# Side-chain swaps in a minibinder against a Nocardiaceae DUF3168 protein

The target, a DUF3168 domain-containing protein from Nocardiaceae (possibly one domain of it), has the sequence: MSKPHRLPPDPAAAIKAYLSAELPALVAAPAPTVGLVLPADWKLTSPPAVVVFDDSGPTLWPVMVKPTIRVTVWSNGRTRARAIAGAALGLLLSQRVAGVATITDPSQLLDARDSSTGGTLASFTVRAQSRTLPA

The starting design, a 71-residue minibinder, has the sequence: SEEEKKKKRAERAIELMRKLLERPERLTEEIVEALIELAREIKEEVDSPEIKRRLEEIVRGFEEVLRRLRS

The site spans two target helices. One carries Glu22, Ala25 and Leu26 and runs into a loop at Val27 to Ala29. The other extends from Thr79 to Ser94, with small residues such as Gly86, Ala87 and Gly90 along its face and the loop residues Gln108 and Leu109 nearby. The binder meets this surface with helices 1 and 2 and the loop between them.

All structures here are computed, and the effect of each sequence change is inferred from how a predicted interface is rated, without any measurement. Every swap is in the binder, and each variant is compared with the current lead, the best design up to that point.

## The Arg82 edge and the face of helix 1

For Glu30Lys with Ala34Lys, the predicted change in binding is a large decrease. In the starting design, Glu30 forms a salt bridge with target Arg82 and rests against target Gln108 and Leu109, while Ala34 also touches Arg82. The variant cannot be placed reliably on the target. Two new positive charges beside an arginine probably turn attraction into repulsion, although the share of each lysine is unknown.

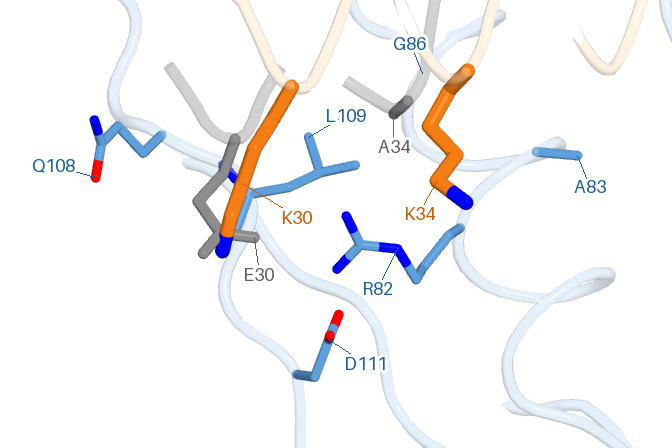
Glu30Lys and Ala34Lys near target Arg82, Gln108 and Leu109, with old side chains in gray, new ones in orange and target residues in blue. Each close-up shows one of several predicted models, with close polar atoms joined by dashes; some don't hold up in repeat predictions, and the text doesn't count them.

Introduced into the current lead, Arg12Leu, Leu16Asn and Leu27Asp produce a large predicted loss in binding. Arg12 pairs with target Glu22, Leu16 lies on target Gly90 and Leu91, and Leu27, in the loop, only grazes target Leu93. No dependable complex emerges. The swaps remove a salt bridge and make two nonpolar positions polar, and any of these changes could contribute.

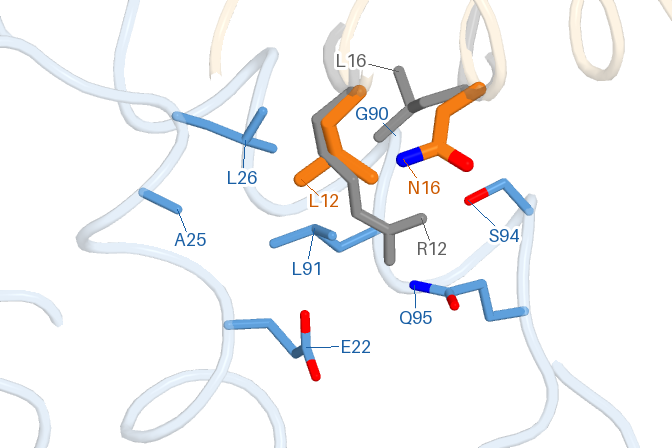
Leu16Asn and Arg12Leu, laid onto the earlier pose, near target Glu22, Leu26, Gly90 and Leu91.

The computed effect of Arg9Thr, Leu20Asp and Glu33Ala is strongly unfavorable. Arg9 lies along target Ala25 to Val27 and hydrogen-bonds to the Leu26 backbone, Leu20 covers target Gly90 and Leu93, and Glu33 is another partner for target Arg82. The variant's position is uncertain. Burying an aspartate against a nonpolar surface is a plausible cost, but it cannot be separated from the other two swaps.

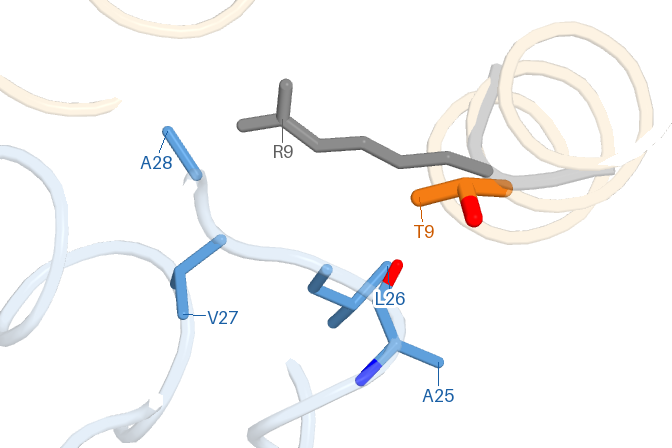
Arg9Thr, laid onto the earlier pose, beside target Ala25, Leu26 and Val27.

For the Arg9Phe and Leu16Asn variant, predicted affinity declines, and the docking is again unreliable. Phenylalanine cannot donate the hydrogen bond that Arg9 gives to the target backbone, and asparagine is a poor substitute for leucine against target Leu91. Both variants containing Asn16 lose ground, which suggests a nonpolar preference there without establishing it.

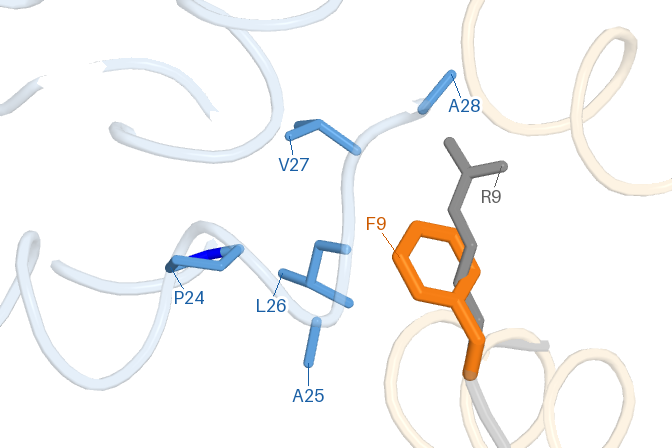
Arg9Phe, laid onto the earlier pose, beside target Pro24 to Ala28.

## Around target Gly86 and Gly90

Following Leu35Asn, the binder is expected to hold the target far less tightly. Leu35, on helix 2, sits over target Gly86, and this single swap leaves no trustworthy pose. Glycine has no side chain, so the binder must supply the bulk that fills the space above it. A shorter, polar amide probably fills it poorly and gives up water without finding a replacement partner.

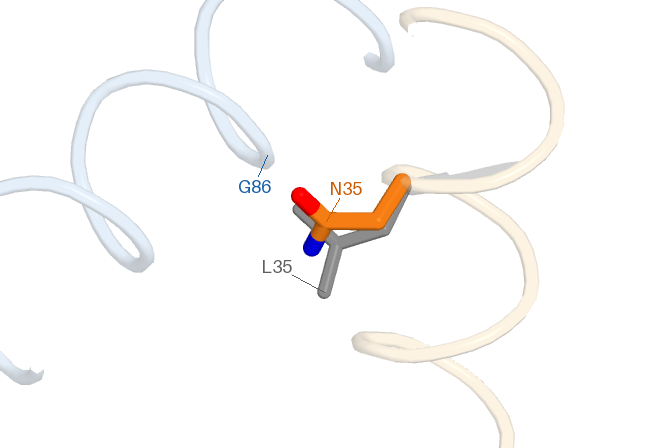
Leu35Asn, laid onto the earlier pose, over target Gly86.

If Arg9Lys, Leu20Met and Leu35Met are engineered into the binder, the target is predicted to find it a tighter partner. The pose shifts. Lys9 keeps the contact with target Ala25 and hydrogen-bonds to the backbone of Val27 instead of Leu26. Met20 covers target Gly90, Leu91 and Ser94, and Met35 lies on target Ala87 instead of Gly86.

Elsewhere, binder Leu16 and Met17 reach target Leu26, and the Leu16 backbone bonds to target Gln95, while Leu16, Lys19 and Thr28 each give up some packing. Flexible, nonpolar methionines may help the helices settle on this shallow surface, though the gain belongs to the three swaps together. All are carried forward into the new lead.

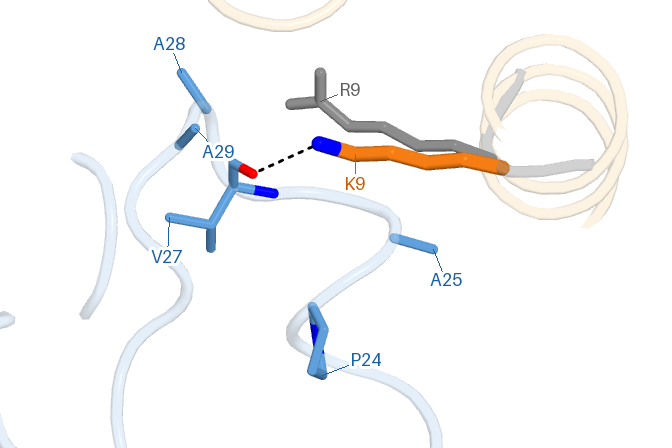
Arg9Lys, with the old binder laid onto the new pose, near target Ala25, Val27 and Ala28.

With Ala13Met and Lys19Arg, the computed change in binding is a steep decrease. Ala13 lies just within reach of target Ala25 and Leu26, and Lys19 now rests on target Gln95. The variant has no well-defined placement. Methionine may be too large for the space at position 13, but the bulkier charged group at 19 could also matter.

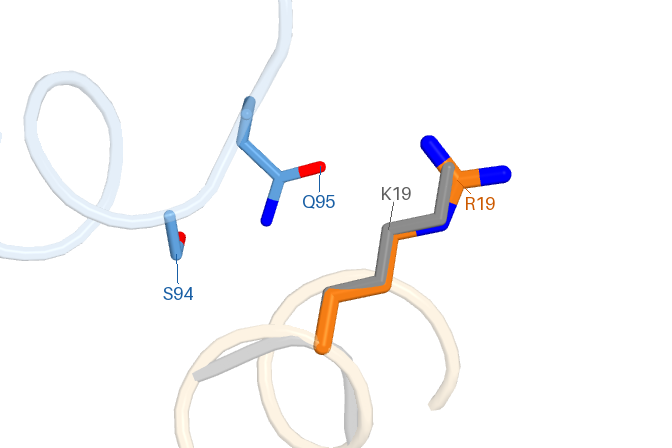
Lys19Arg, laid onto the earlier pose, beside target Ser94 and Gln95.

In the current lead, Met20Asn produces a large loss in predicted binding. Met20 spreads over target Gly90, Leu91 and Ser94, whereas the asparagine variant cannot be docked with any certainty. Leucine and methionine both support a defined complex here, and neither the aspartate nor the asparagine variant does. The likely requirement is a sizeable nonpolar side chain, as at position 35.

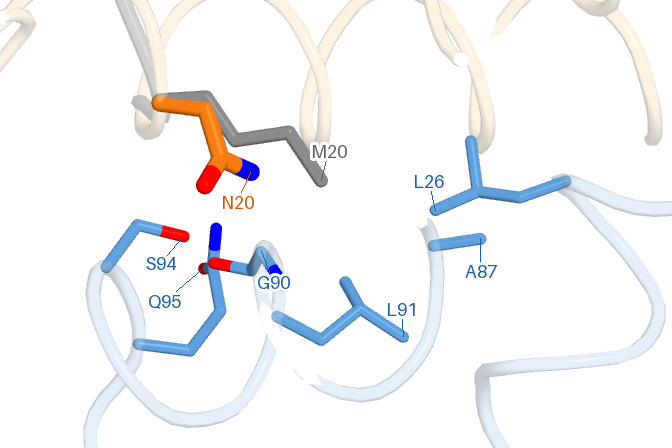
Met20Asn, laid onto the earlier pose, over target Gly90, Leu91 and Ser94.

## The rim at target Ala25 and Gln95

The modelled effect of Lys9Arg on binding is unfavorable. Arginine retains lysine's contact with target Ala25 and its hydrogen bond to the Val27 backbone, and adds one to the Ala25 backbone. Meanwhile, the bond from binder Leu16 to target Gln95 disappears. These contacts do not clearly explain the decline, but they show that an added hydrogen bond need not improve a design.

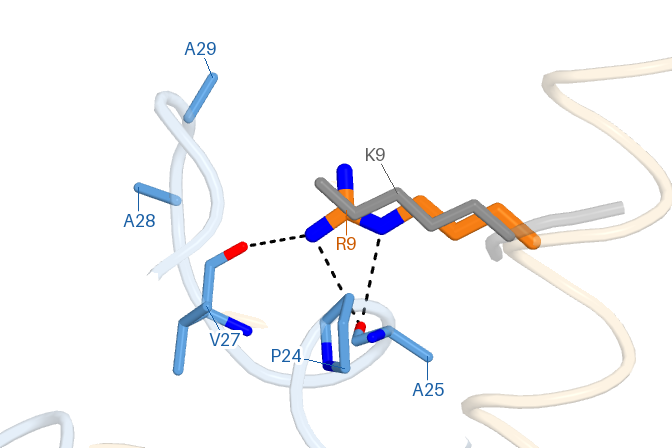
Lys9Arg near target Ala25, Val27 and Ala28.

For the Lys19Val variant, predicted affinity improves. Lysine leans on target Gln95 alone, whereas valine packs against both Ser94 and Gln95. Helix 2 also gains contacts: Glu30 bonds to the backbone of target Leu109, Ala34 meets target Gly86, and Leu38 meets target Ala83. A compact, uncharged side chain may let the whole binder seat more closely, and Val19 joins the lead.

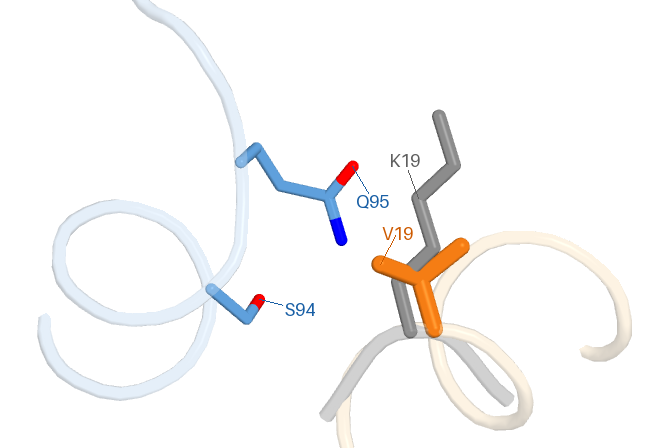
Lys19Val against target Ser94 and Gln95.

Following Arg12Tyr and Val19Lys, the binder should, by the prediction, bind much less tightly. Arg12 pairs with target Glu22 and lies on Ala25, and Val19 touches target Ser94 and Gln95. The variant's arrangement is unresolved. Restoring lysine undoes a favorable swap, but earlier designs with Lys19 dock well, so losing the salt bridge to a neutral tyrosine probably adds to the cost.

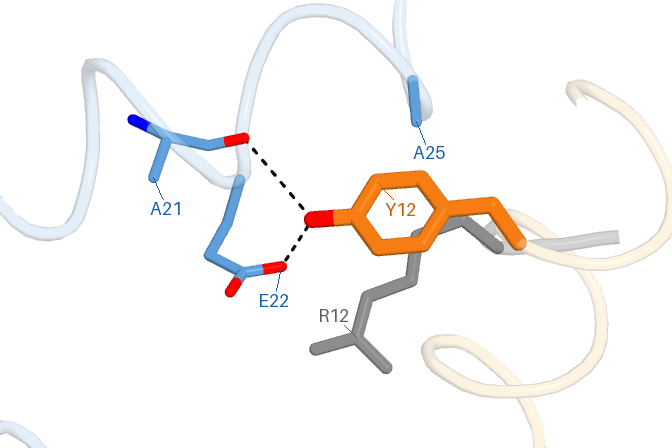
Arg12Tyr beside target Ala21, Glu22 and Ala25.

## Helix 2 and the connecting loop

If Leu38Phe is built into the binder, the target is expected to find it a much looser partner. Leu38 fits between target Leu26 and Ala83. Phenylalanine keeps both contacts and adds target Ala87, but the pose moves. Binder Lys9, Thr28 and Glu33 gain contacts, while Arg12 leaves target Ala25, Met17 leaves target Leu26, and Leu16 loses its bond to target Gln95. The rigid ring may be too large for this space, displacing helix 1 from its seat.

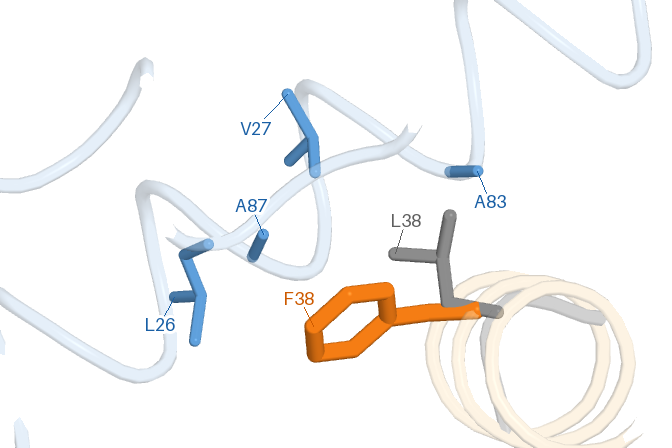
Leu38Phe, with the old binder laid onto the new pose, among target Leu26, Ala83 and Ala87.

For Arg26Phe with Ile31Met, the predicted change is a sharp fall in binding. From the loop, binder Arg26 hydrogen-bonds to the backbones of target Leu93 and Ile103, while Ile31 covers target Leu89 and Gly90. No convincing pose remains. A phenyl ring cannot replace those bonds, and methionine lacks isoleucine's branched shape, so either swap may be responsible.

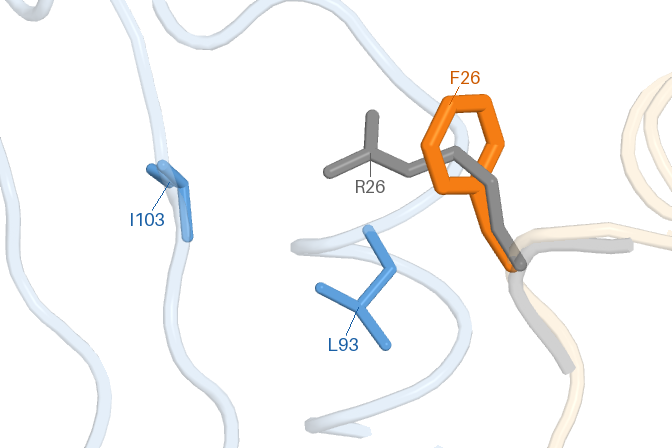
Arg26Phe, laid onto the earlier pose, near target Leu93 and Ile103.

Introduced together, Lys9Pro and Ile42Leu produce a large gain in predicted binding. Proline gives up lysine's hydrogen bond to target Val27 and only brushes Ala25. On helix 2, Ile42 scarcely reaches target Ala25 and Leu26, whereas Leu42 sits against Leu26 and Ala28. Binder Ala13 and Met35 also close on target Leu26, and Glu37 meets target Thr79.

Some contacts lapse, including the bond from Leu16 to target Gln95 and the packing of Met20 on target Ser94. Fuller enclosure of target Leu26 is a plausible source of the gain, though neither swap is tested alone. Both are carried forward.

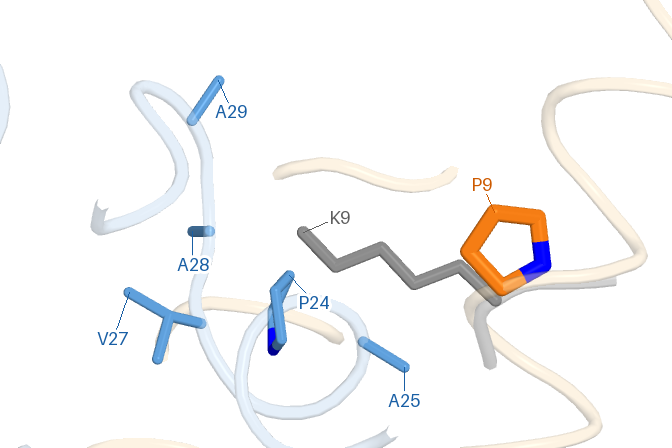
Lys9Pro near target Pro24, Ala25 and Val27.

## Helix 3 and the surroundings of target Leu26

The computed effect of Val59Ile on binding is essentially null. Position 59 lies on helix 3, and neither residue makes lasting contact with the target. The bond from binder Leu16 to target Gln95 returns without evident benefit, and the lead is unchanged.

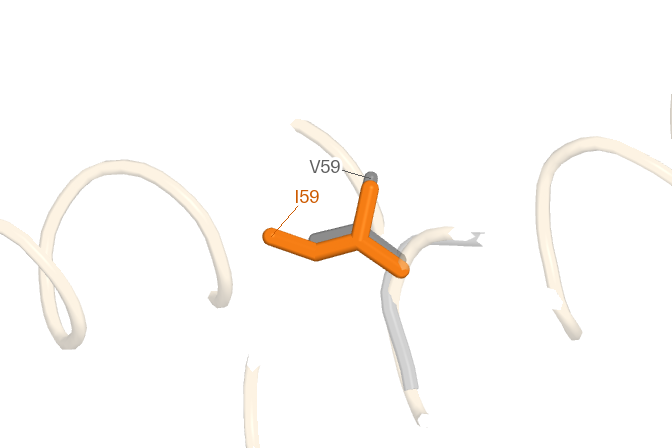
Val59Ile, with no target residue close enough to be drawn.

For the Ala13Gly variant, predicted affinity holds about steady. Alanine's methyl group rests on target Leu26, whereas glycine only skims Ala25 and Leu26, and the bond from binder Leu16 to target Gln95 again reappears. The methyl contact seems dispensable, perhaps because other binder side chains already surround target Leu26. The lead retains alanine.

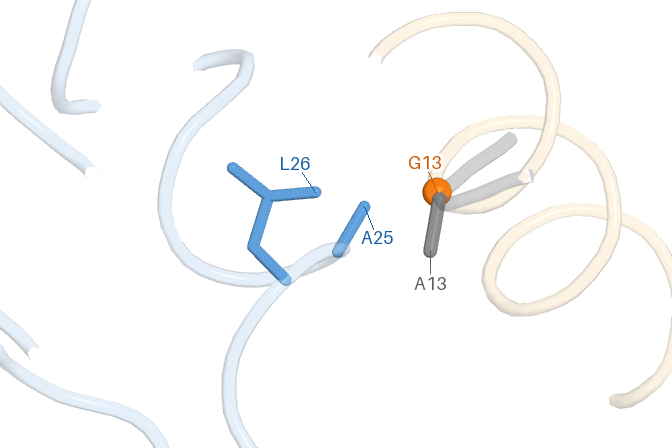
Ala13Gly beside target Ala25 and Leu26.

Following Ala13Leu, Glu41Asp and Leu42Val, the binder is predicted to bind far more weakly. Ala13 and Leu42 both touch target Leu26, and Glu41 forms a salt bridge with target Arg80. The variant cannot be positioned with confidence. Leucine may crowd position 13, while the shorter aspartate and valine may fall short of their partners, and these possibilities remain entangled.

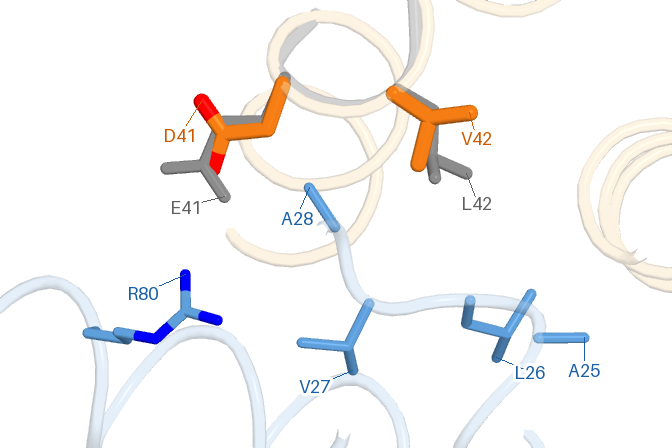
Leu42Val and Glu41Asp, laid onto the earlier pose, near target Leu26, Ala28 and Arg80.

If Arg12Leu, Arg26Trp and Glu45Trp are introduced, the target is predicted to find the binder a far looser partner. Arg12 pairs with target Glu22, binder Arg26 bonds to the backbone of target Leu93, and Glu45 lies on target Ala28 and bonds to the Ala29 backbone. The modelling yields no credible complex. Replacing three polar anchors with nonpolar bulk probably sacrifices interactions that orient the binder, though no single swap can be blamed.

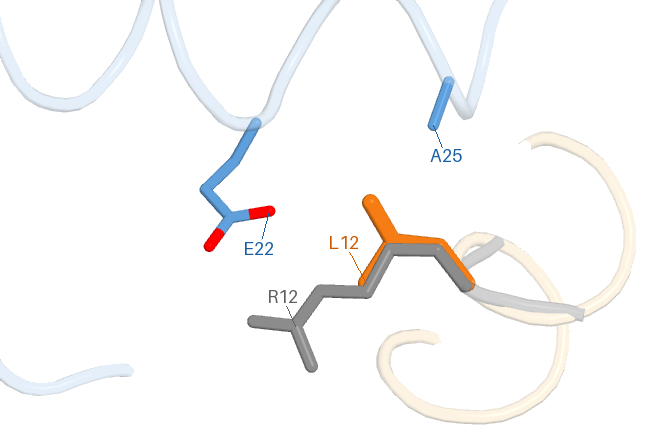
Arg12Leu, laid onto the earlier pose, beside target Glu22 and Ala25.

## What the target asks of a binder

The best design overall differs from the start by Arg9Pro, Lys19Val, Leu20Met, Leu35Met and Ile42Leu. Its predicted binding is much stronger, and its interface is modelled with confidence. Its sequence is: SEEEKKKKPAERAIELMRVMLERPERLTEEIVEAMIELARELKEEVDSPEIKRRLEEIVRGFEEVLRRLRS

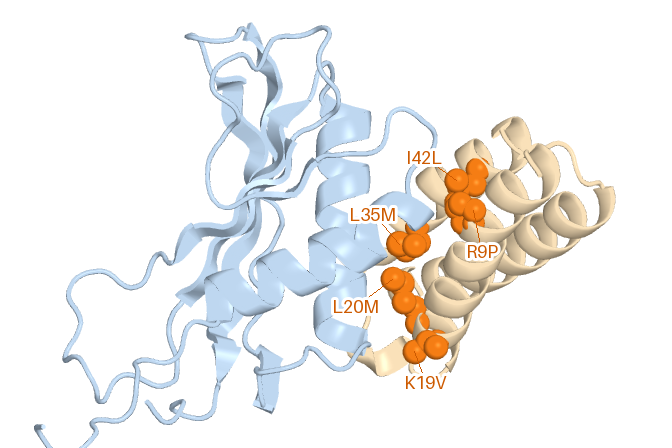
The final complex, with the target in pale blue, the binder in pale orange and the side chains that differ from the start as orange spheres.

The predictions favor a nonpolar center fitted to two target features. Target Leu26 is enclosed by binder Ala13, Leu16, Met17, Met35 and Leu42, and the small residues from target Ala83 to Gly90 are covered by binder Met20, Ile31, Ala34, Met35 and Leu38. Single swaps give the firmest guidance: methionine over asparagine at 20, leucine over asparagine at 35, leucine over phenylalanine at 38, and valine over lysine at 19. Position 13 accepts alanine or glycine, and position 9 needs no hydrogen bond to the target.

Around this center, the favored designs keep binder Arg12 opposite target Glu22, binder Glu30 and Glu41 opposite target Arg82 and Arg80, and binder Arg26 and Glu45 bonded to the target backbone. Support for these anchors comes only from combined swaps and is less certain. The predictions argue against polar residues in the center, an aromatic ring at 38 and, more tentatively, large side chains at 13 or positive charge facing target Arg82.